Researcher: How does a nanobody grip a helical surface where charged and polar side chains surround a few nonpolar ones? That is the problem posed by this YCII-related domain-containing protein from an unclassified Caballeronia.

The target is: MLERTLRLLKPAHWADRVGLRLRAVLYRLKSPMYVIHLRYTGALAEIDDALDAHRLYLERQFDAGAFIIAGPQVPRDGGVILAAAMERDRLDAIIAEDPFSQQRLVHYDIIEFKATRLAPGLNLPPSP

The starting nanobody is: EVQLVESGGGLVQAGGSLRLSCVASGITISSVGMAWYRQPPGNERDWVATIAKKKTAYADSVKGRFTVSRDNAKNTLYLQMNSLEPEDTATYYCWDFKNKIWGQGTLVTVSS

Folding the sequences together gives this model.
């Protein structure tokens, strides 16, 4: 009985729960995160011509862990990207690789924020 | 089986030019997104350029010097490299986004 009670109180079990709770409730990163709002400035035909290259760019950034969520606006006037925590210079370099940026098809509005809360059960990728 | 075979690498003087080729088999390159990557000695692979349909994108370090293109009739992807610098020394790989396949690579060495 005493040995079972001590096993339930072992630091490893407590540390795992604390670690999960800290990641879930007090999520705190050294670098800020970003919401990127893309606003179309080119004609829709020009946007459509570059869309496949843009989607492959997004795929690369998702695979690298730089982007977490992305999608088109409703109505289709632009898009939104949630970027992972990183240095601002790194984010700027990533945005410069976007075919939409290189072809001057969108304006980027960037909201920098501190991620202090995360829904339970979600995990964010590590910084790129 | 899908295969990508790079060629055209070699030793070139700084300021020189090279054209790399990536011959694809088992896929039709006109229907997929393709990219060039490079791996400098002792470093990780870095993205260089992407082509999808009629649009391209480039890493900042190669903009204005490198041009990606393809010849659909030959099922071949190209990378024209001009104004080469020693920092361009790397093994160059082509990448197929659909099938997630690398080529074997071709070594480019730029001497000063």

Modeller: All structures and binding effects here are computed, and none is measured. Numbering runs sequentially along each chain, without an antibody scheme. Replacements are always in the binder, and each design is compared with the parent sequence, the best so far.

Researcher: Binder G33, in CDR1, grazes target L56. Would one anticipate G33A to bind less well than the parent sequence?

Modeller: Yes, much weaker binding is anticipated. No reliable binding pose emerges. Perhaps even a methyl group crowds this spot, or the backbone needs glycine's flexibility.

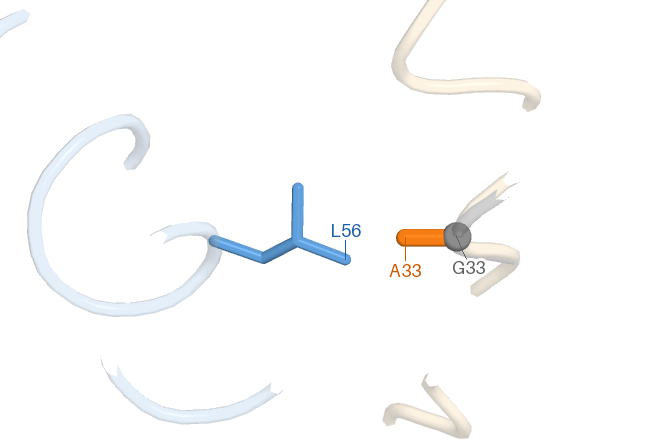
G33A near target L56, with the old side chain gray, the new one orange and target residues blue. These views use one predicted model apiece and draw its polar contacts as dashes; the text follows the consensus of the predictions, so the two can differ.

Researcher: What happens to predicted binding with G33E, at that same light contact?

Modeller: It gets far weaker, with no dependable pose. Glutamate adds bulk and negative charge near an acidic helix, though alanine's result suggests that charge is not the whole explanation.

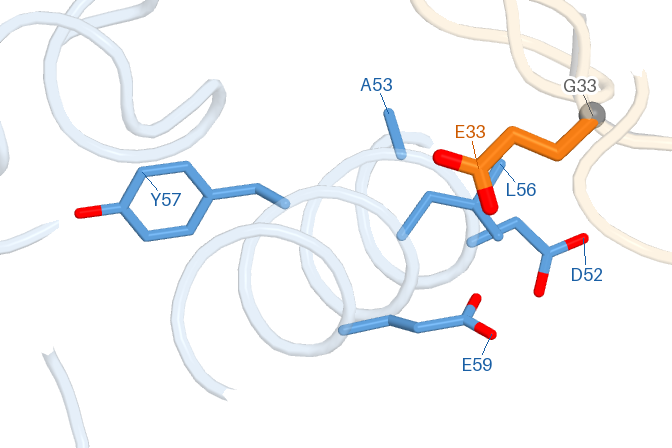
G33E with target D52, L56 and E59.

Researcher: Binder K100, in CDR3, forms a salt bridge with target E59. Does K100L enhance predicted binding?

Modeller: No, it reduces it sharply, and the placement becomes uncertain. Leucine cannot pair with a carboxylate, so the lost charge probably matters.

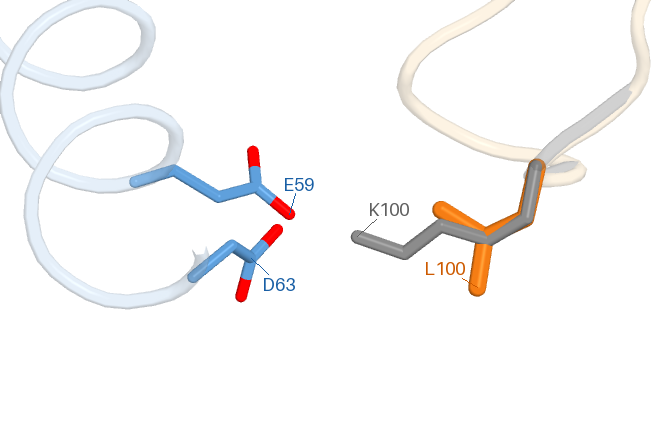
K100L with target E59 and D63.

Researcher: Binder A57, in CDR2, rests against target P99. Would one expect A57I to bind less well?

Modeller: No, one would expect better binding. Isoleucine keeps the P99 contact and may cover the nonpolar ring more fully. Elsewhere, binder F97 gains contact with target E59, and binder K53 trades its salt bridge to target D52 for a backbone hydrogen bond. A57I joins the parent sequence.

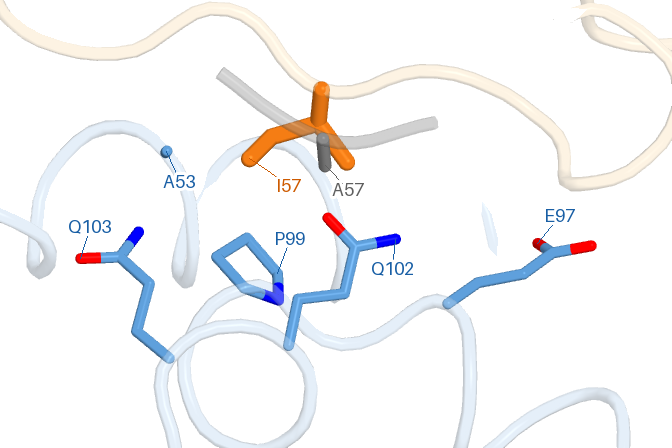
A57I with target E97, P99 and Q102.

Researcher: Binder K53, in CDR2, now has that hydrogen bond and also lies against target D52. What happens in the model with K53Y?

Modeller: Predicted binding falls steeply, and no convincing pose remains. A rigid, neutral ring probably suits the aspartate less than a flexible, positive lysine does.

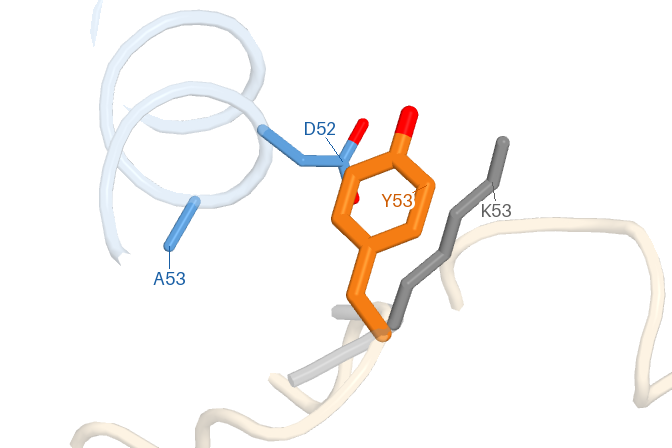
K53Y with target D52 and A53.

Researcher: Binder K55, also in CDR2, touches target D49, A50, A53 and Q103, and hydrogen-bonds to Q103. Does K55I enhance predicted binding?

Modeller: Yes, it does. Isoleucine keeps just the A50 and A53 contacts. Covering those alanines with a nonpolar group apparently outweighs the lost hydrogen bond. K55I is carried forward.

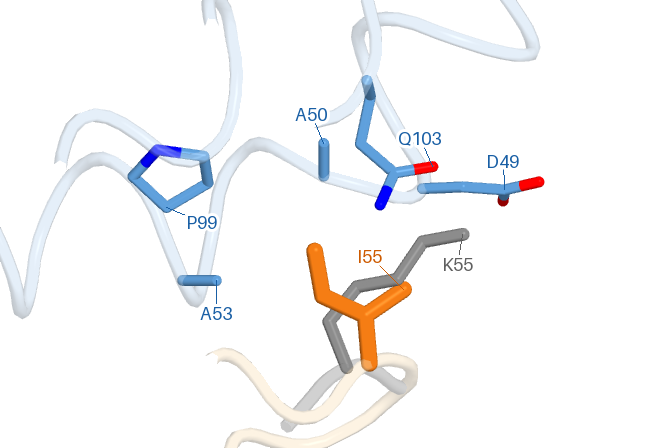
K55I with target A50, A53 and Q103.

Researcher: Binder K53 still sits against target D52. Would one anticipate weaker binding from K53H?

Modeller: Yes, far weaker binding is anticipated, without a trustworthy pose. Histidine is shorter and mostly neutral, so, like tyrosine, it may lack the charge and flexibility this spot favors.

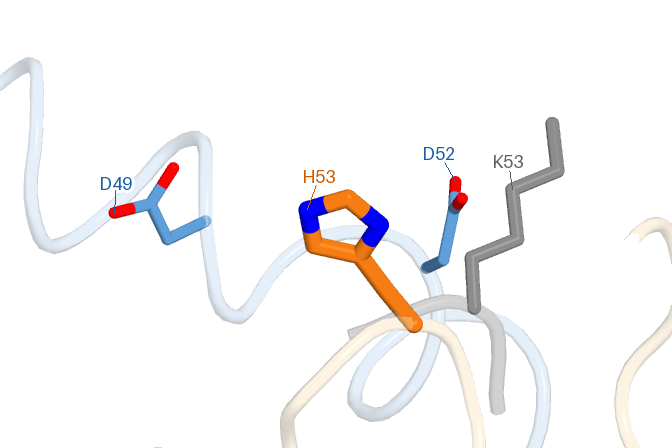
K53H with target D49 and D52.

Researcher: Binder G33 brushes target L56, while I51 in CDR2 makes no lasting contact. What happens to modelled binding with G33K+I51L?

Modeller: It gets much weaker, and the complex is poorly defined. That fits the earlier replacements of G33, but the effect of I51L cannot be separated.

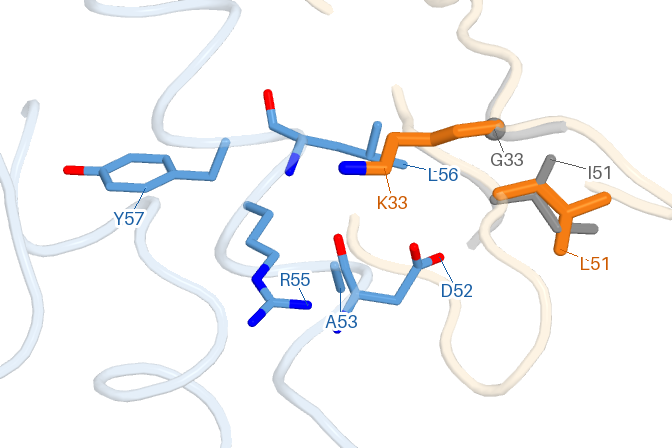
G33K+I51L with target D52, R55 and L56.

Researcher: Binder I57 contacts target P99 and Q102 in the parent sequence. Does I57F enhance predicted binding?

Modeller: No, it reduces it. The ring touches target A53, Y57 and P99, but binder T50 loses target L56, binder F97 loses target R60, and binder K100 loses a salt bridge to target D63. The larger group may nudge the whole interface out of position.

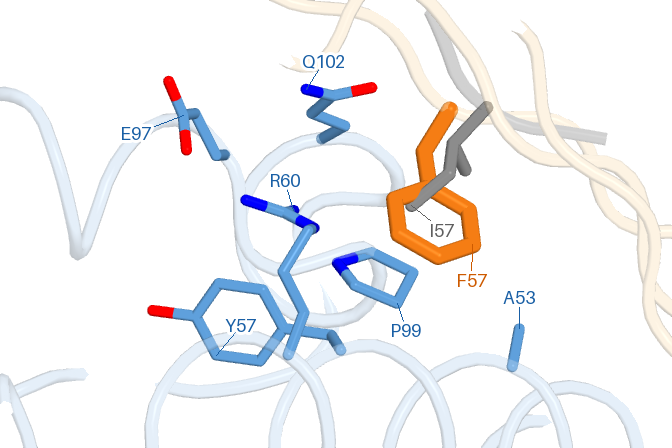
I57F with target A53, Y57 and P99.

Researcher: Binder K100 pairs with both target E59 and D63. Would one expect K100E to bind less well?

Modeller: Yes, much weaker binding is expected, and no firm pose is found. Glutamate would face two like charges. Together with leucine's result, this suggests a need for positive charge.

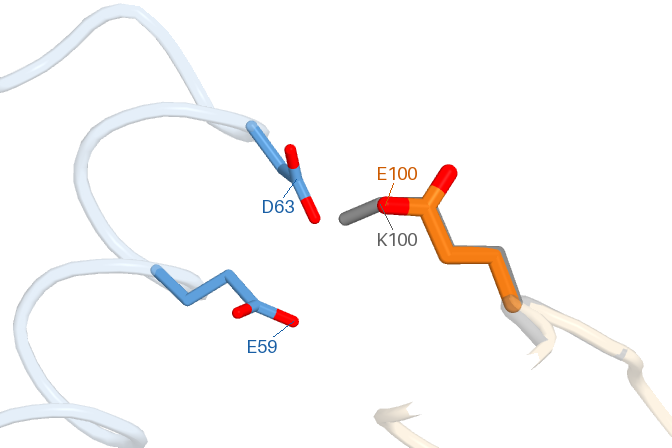
K100E with target E59 and D63.

Researcher: Binder F97, in CDR3, lies across target L56, E59 and R60. What happens to predicted binding with F97Y?

Modeller: It gets weaker. Tyrosine retains L56 and R60 but loses E59. The added hydroxyl may shift the ring or be costly to bury.

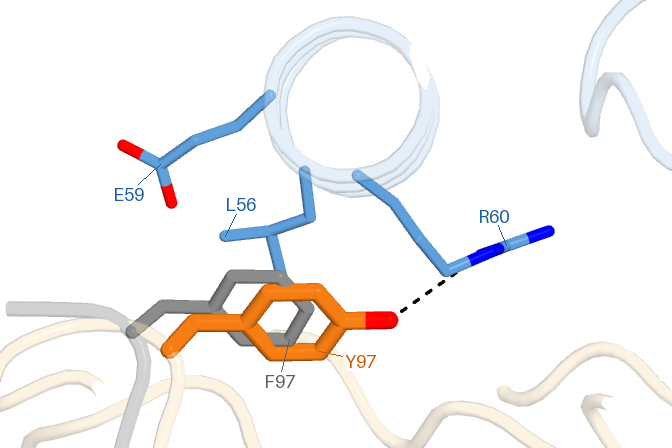
F97Y with target L56, E59 and R60.

Researcher: Binder G33 skims target L56, and binder I57 meets target P99 and Q102. Does G33D+I57M enhance computed binding?

Modeller: No, it reduces it greatly, leaving the pose uncertain. Losing glycine could be enough, so this says little about methionine.

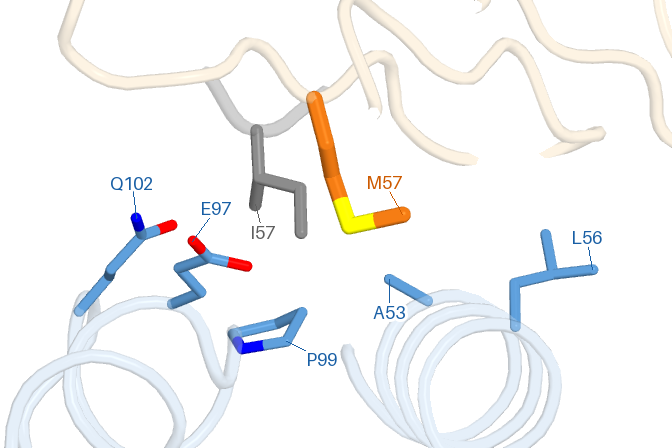
G33D+I57M, showing I57M with target P99 and Q102.

Researcher: Binder T50, in CDR2, presses against target L56. Would one anticipate weaker binding from T50Y?

Modeller: Yes, a large loss is anticipated, with no credible pose. Tyrosine is probably too big for the space threonine fills against the helix.

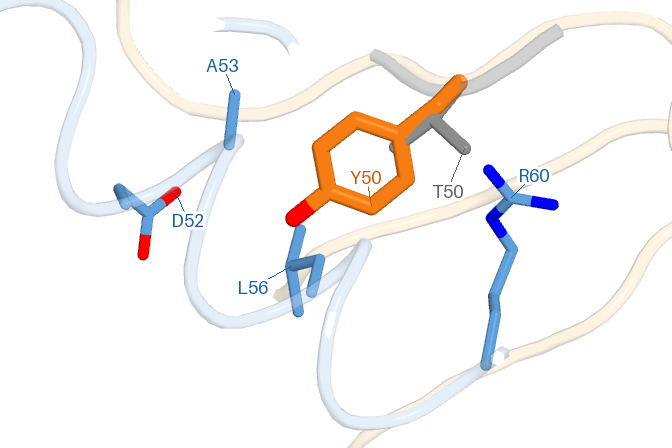
T50Y with target A53, L56 and R60.

Researcher: Binder G33 and F97 both reach target L56, and F97 also covers target E59 and R60. What happens to predicted binding with G33E+F97L?

Modeller: It gets far weaker, and the binder has no settled placement. G33E did that alone, so leucine's own effect stays unknown.

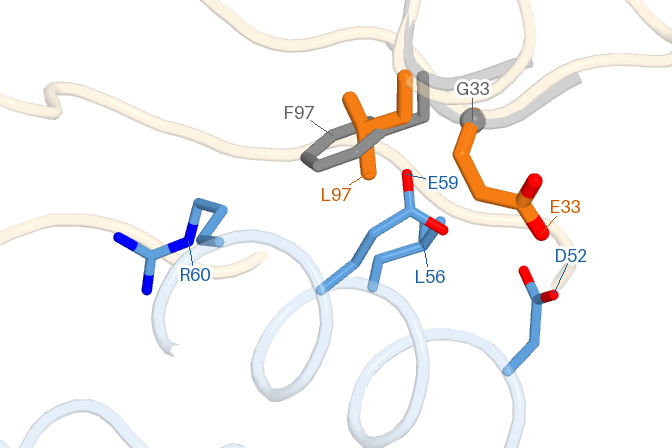
G33E+F97L with target L56, E59 and R60.

Researcher: Binder I57 touches target P99 and Q102, and its neighbor Y58 makes a backbone hydrogen bond to that glutamine. Does I57L+Y58N enhance predicted binding?

Modeller: No, it reduces it sharply, and the pose is unreliable. A backbone bond could survive a side-chain swap, so the contacts do not readily explain this, and neither replacement is isolated.

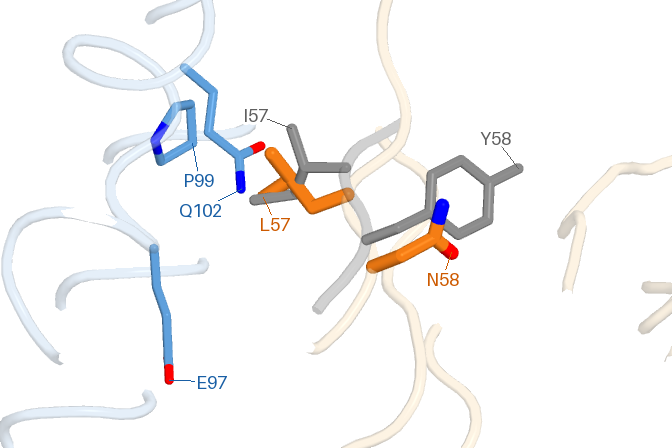
I57L+Y58N with target E97, P99 and Q102.

Researcher: Binder A52, in CDR2, sits against target D52 and A53, while binder F97 spans target L56, E59 and R60. Would one expect A52K+F97A to bind less well?

Modeller: Yes, much weaker binding is expected, with no dependable pose. Lysine may crowd a close contact, and alanine removes a broad packing surface. Either or both could be responsible.

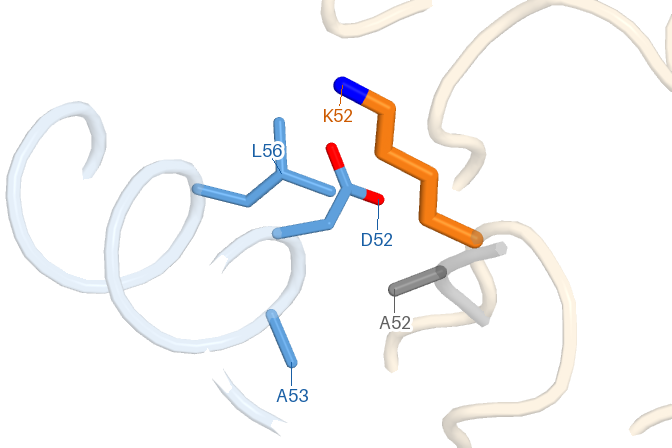
A52K+F97A, showing A52K with target D52, A53 and L56.

Researcher: Binder T56, in CDR2, has no persistent contact, and binder I57 lies on target P99 and Q102. What happens to predicted binding with T56N+I57S?

Modeller: It improves. Asparagine grazes target Q102 and Q103, and serine lightly touches target E97, P99 and Q102. Small polar groups may suit this polar rim, so bulk at binder position 57 seems optional. Such faint contacts do not really explain the gain, and neither replacement can be credited alone. Both enter the parent sequence.

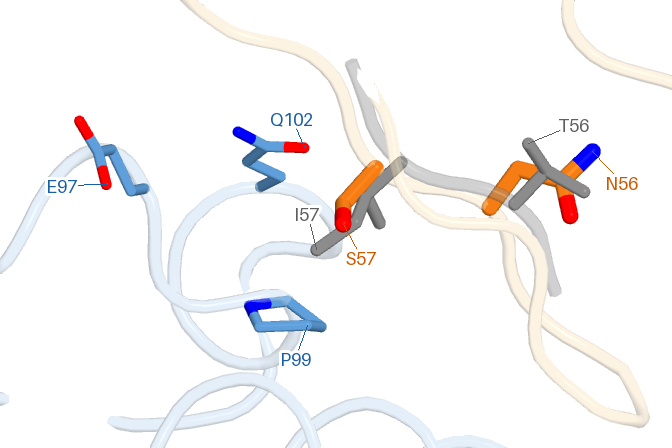
T56N+I57S with target E97, P99 and Q102.

Researcher: Binder G33 still just reaches target L56, and binder F97 rests on target L56, E59 and R60. Does G33M+F97W enhance predicted binding?

Modeller: No, it reduces it greatly, and no reliable pose emerges. Both add bulk near the same leucine, but replacing glycine could suffice, so tryptophan cannot be judged separately.

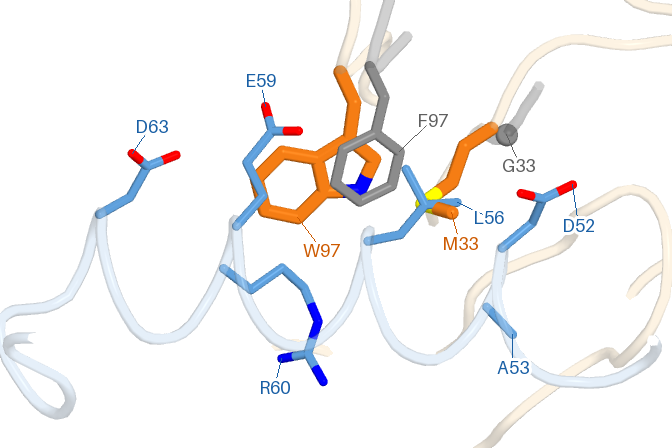
G33M+F97W with target L56, E59 and R60.

Researcher: Which design is best overall?

Modeller: The one carrying K55I+T56N+A57S relative to the start. It is predicted to bind far better than the starting nanobody, and its modelled interface is confident.

Its sequence is: EVQLVESGGGLVQAGGSLRLSCVASGITISSVGMAWYRQPPGNERDWVATIAKKINSYADSVKGRFTVSRDNAKNTLYLQMNSLEPEDTATYYCWDFKNKIWGQGTLVTVSS

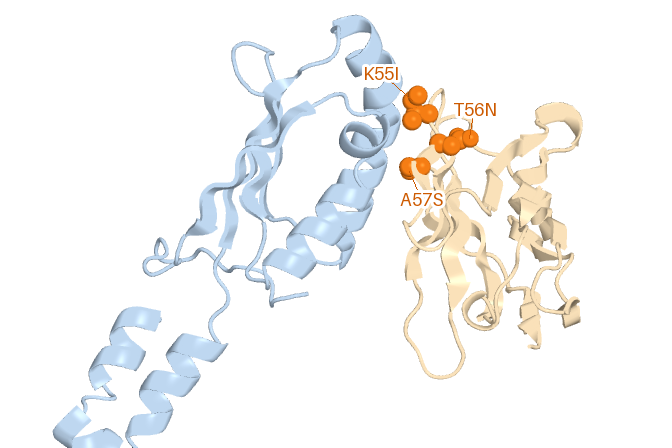
The final complex, with the target pale blue, the binder pale orange and side chains that differ from the start as orange spheres.

Researcher: What does this target want from a binder?

Modeller: The predictions favor close nonpolar packing flanked by positive charges. Binder T50 and F97 cover target L56, with F97 extending to target E59 and R60. Binder A52 meets target A53, and the nonpolar I55 covers target A50, A53 and Q103.

Around that core, binder lysines face the target's acids: K53 lies against D52, K54 forms a salt bridge with D49, and K100 forms one with E59. Framework W47 rests on target R60 and E97, and binder Y58 makes a backbone hydrogen bond to target Q102. W47 and K54 are never varied, so their importance is inferred from contacts alone.

In the binder, the predictions favor keeping glycine at 33, a small side chain at 50, lysines at 53 and 100, and phenylalanine over tyrosine at 97. Position 57 accepts isoleucine, or serine alongside N56. They argue against any side chain tried at 33, the aromatic rings tried at 50, 53 and 57, and removing or reversing the charge at 100.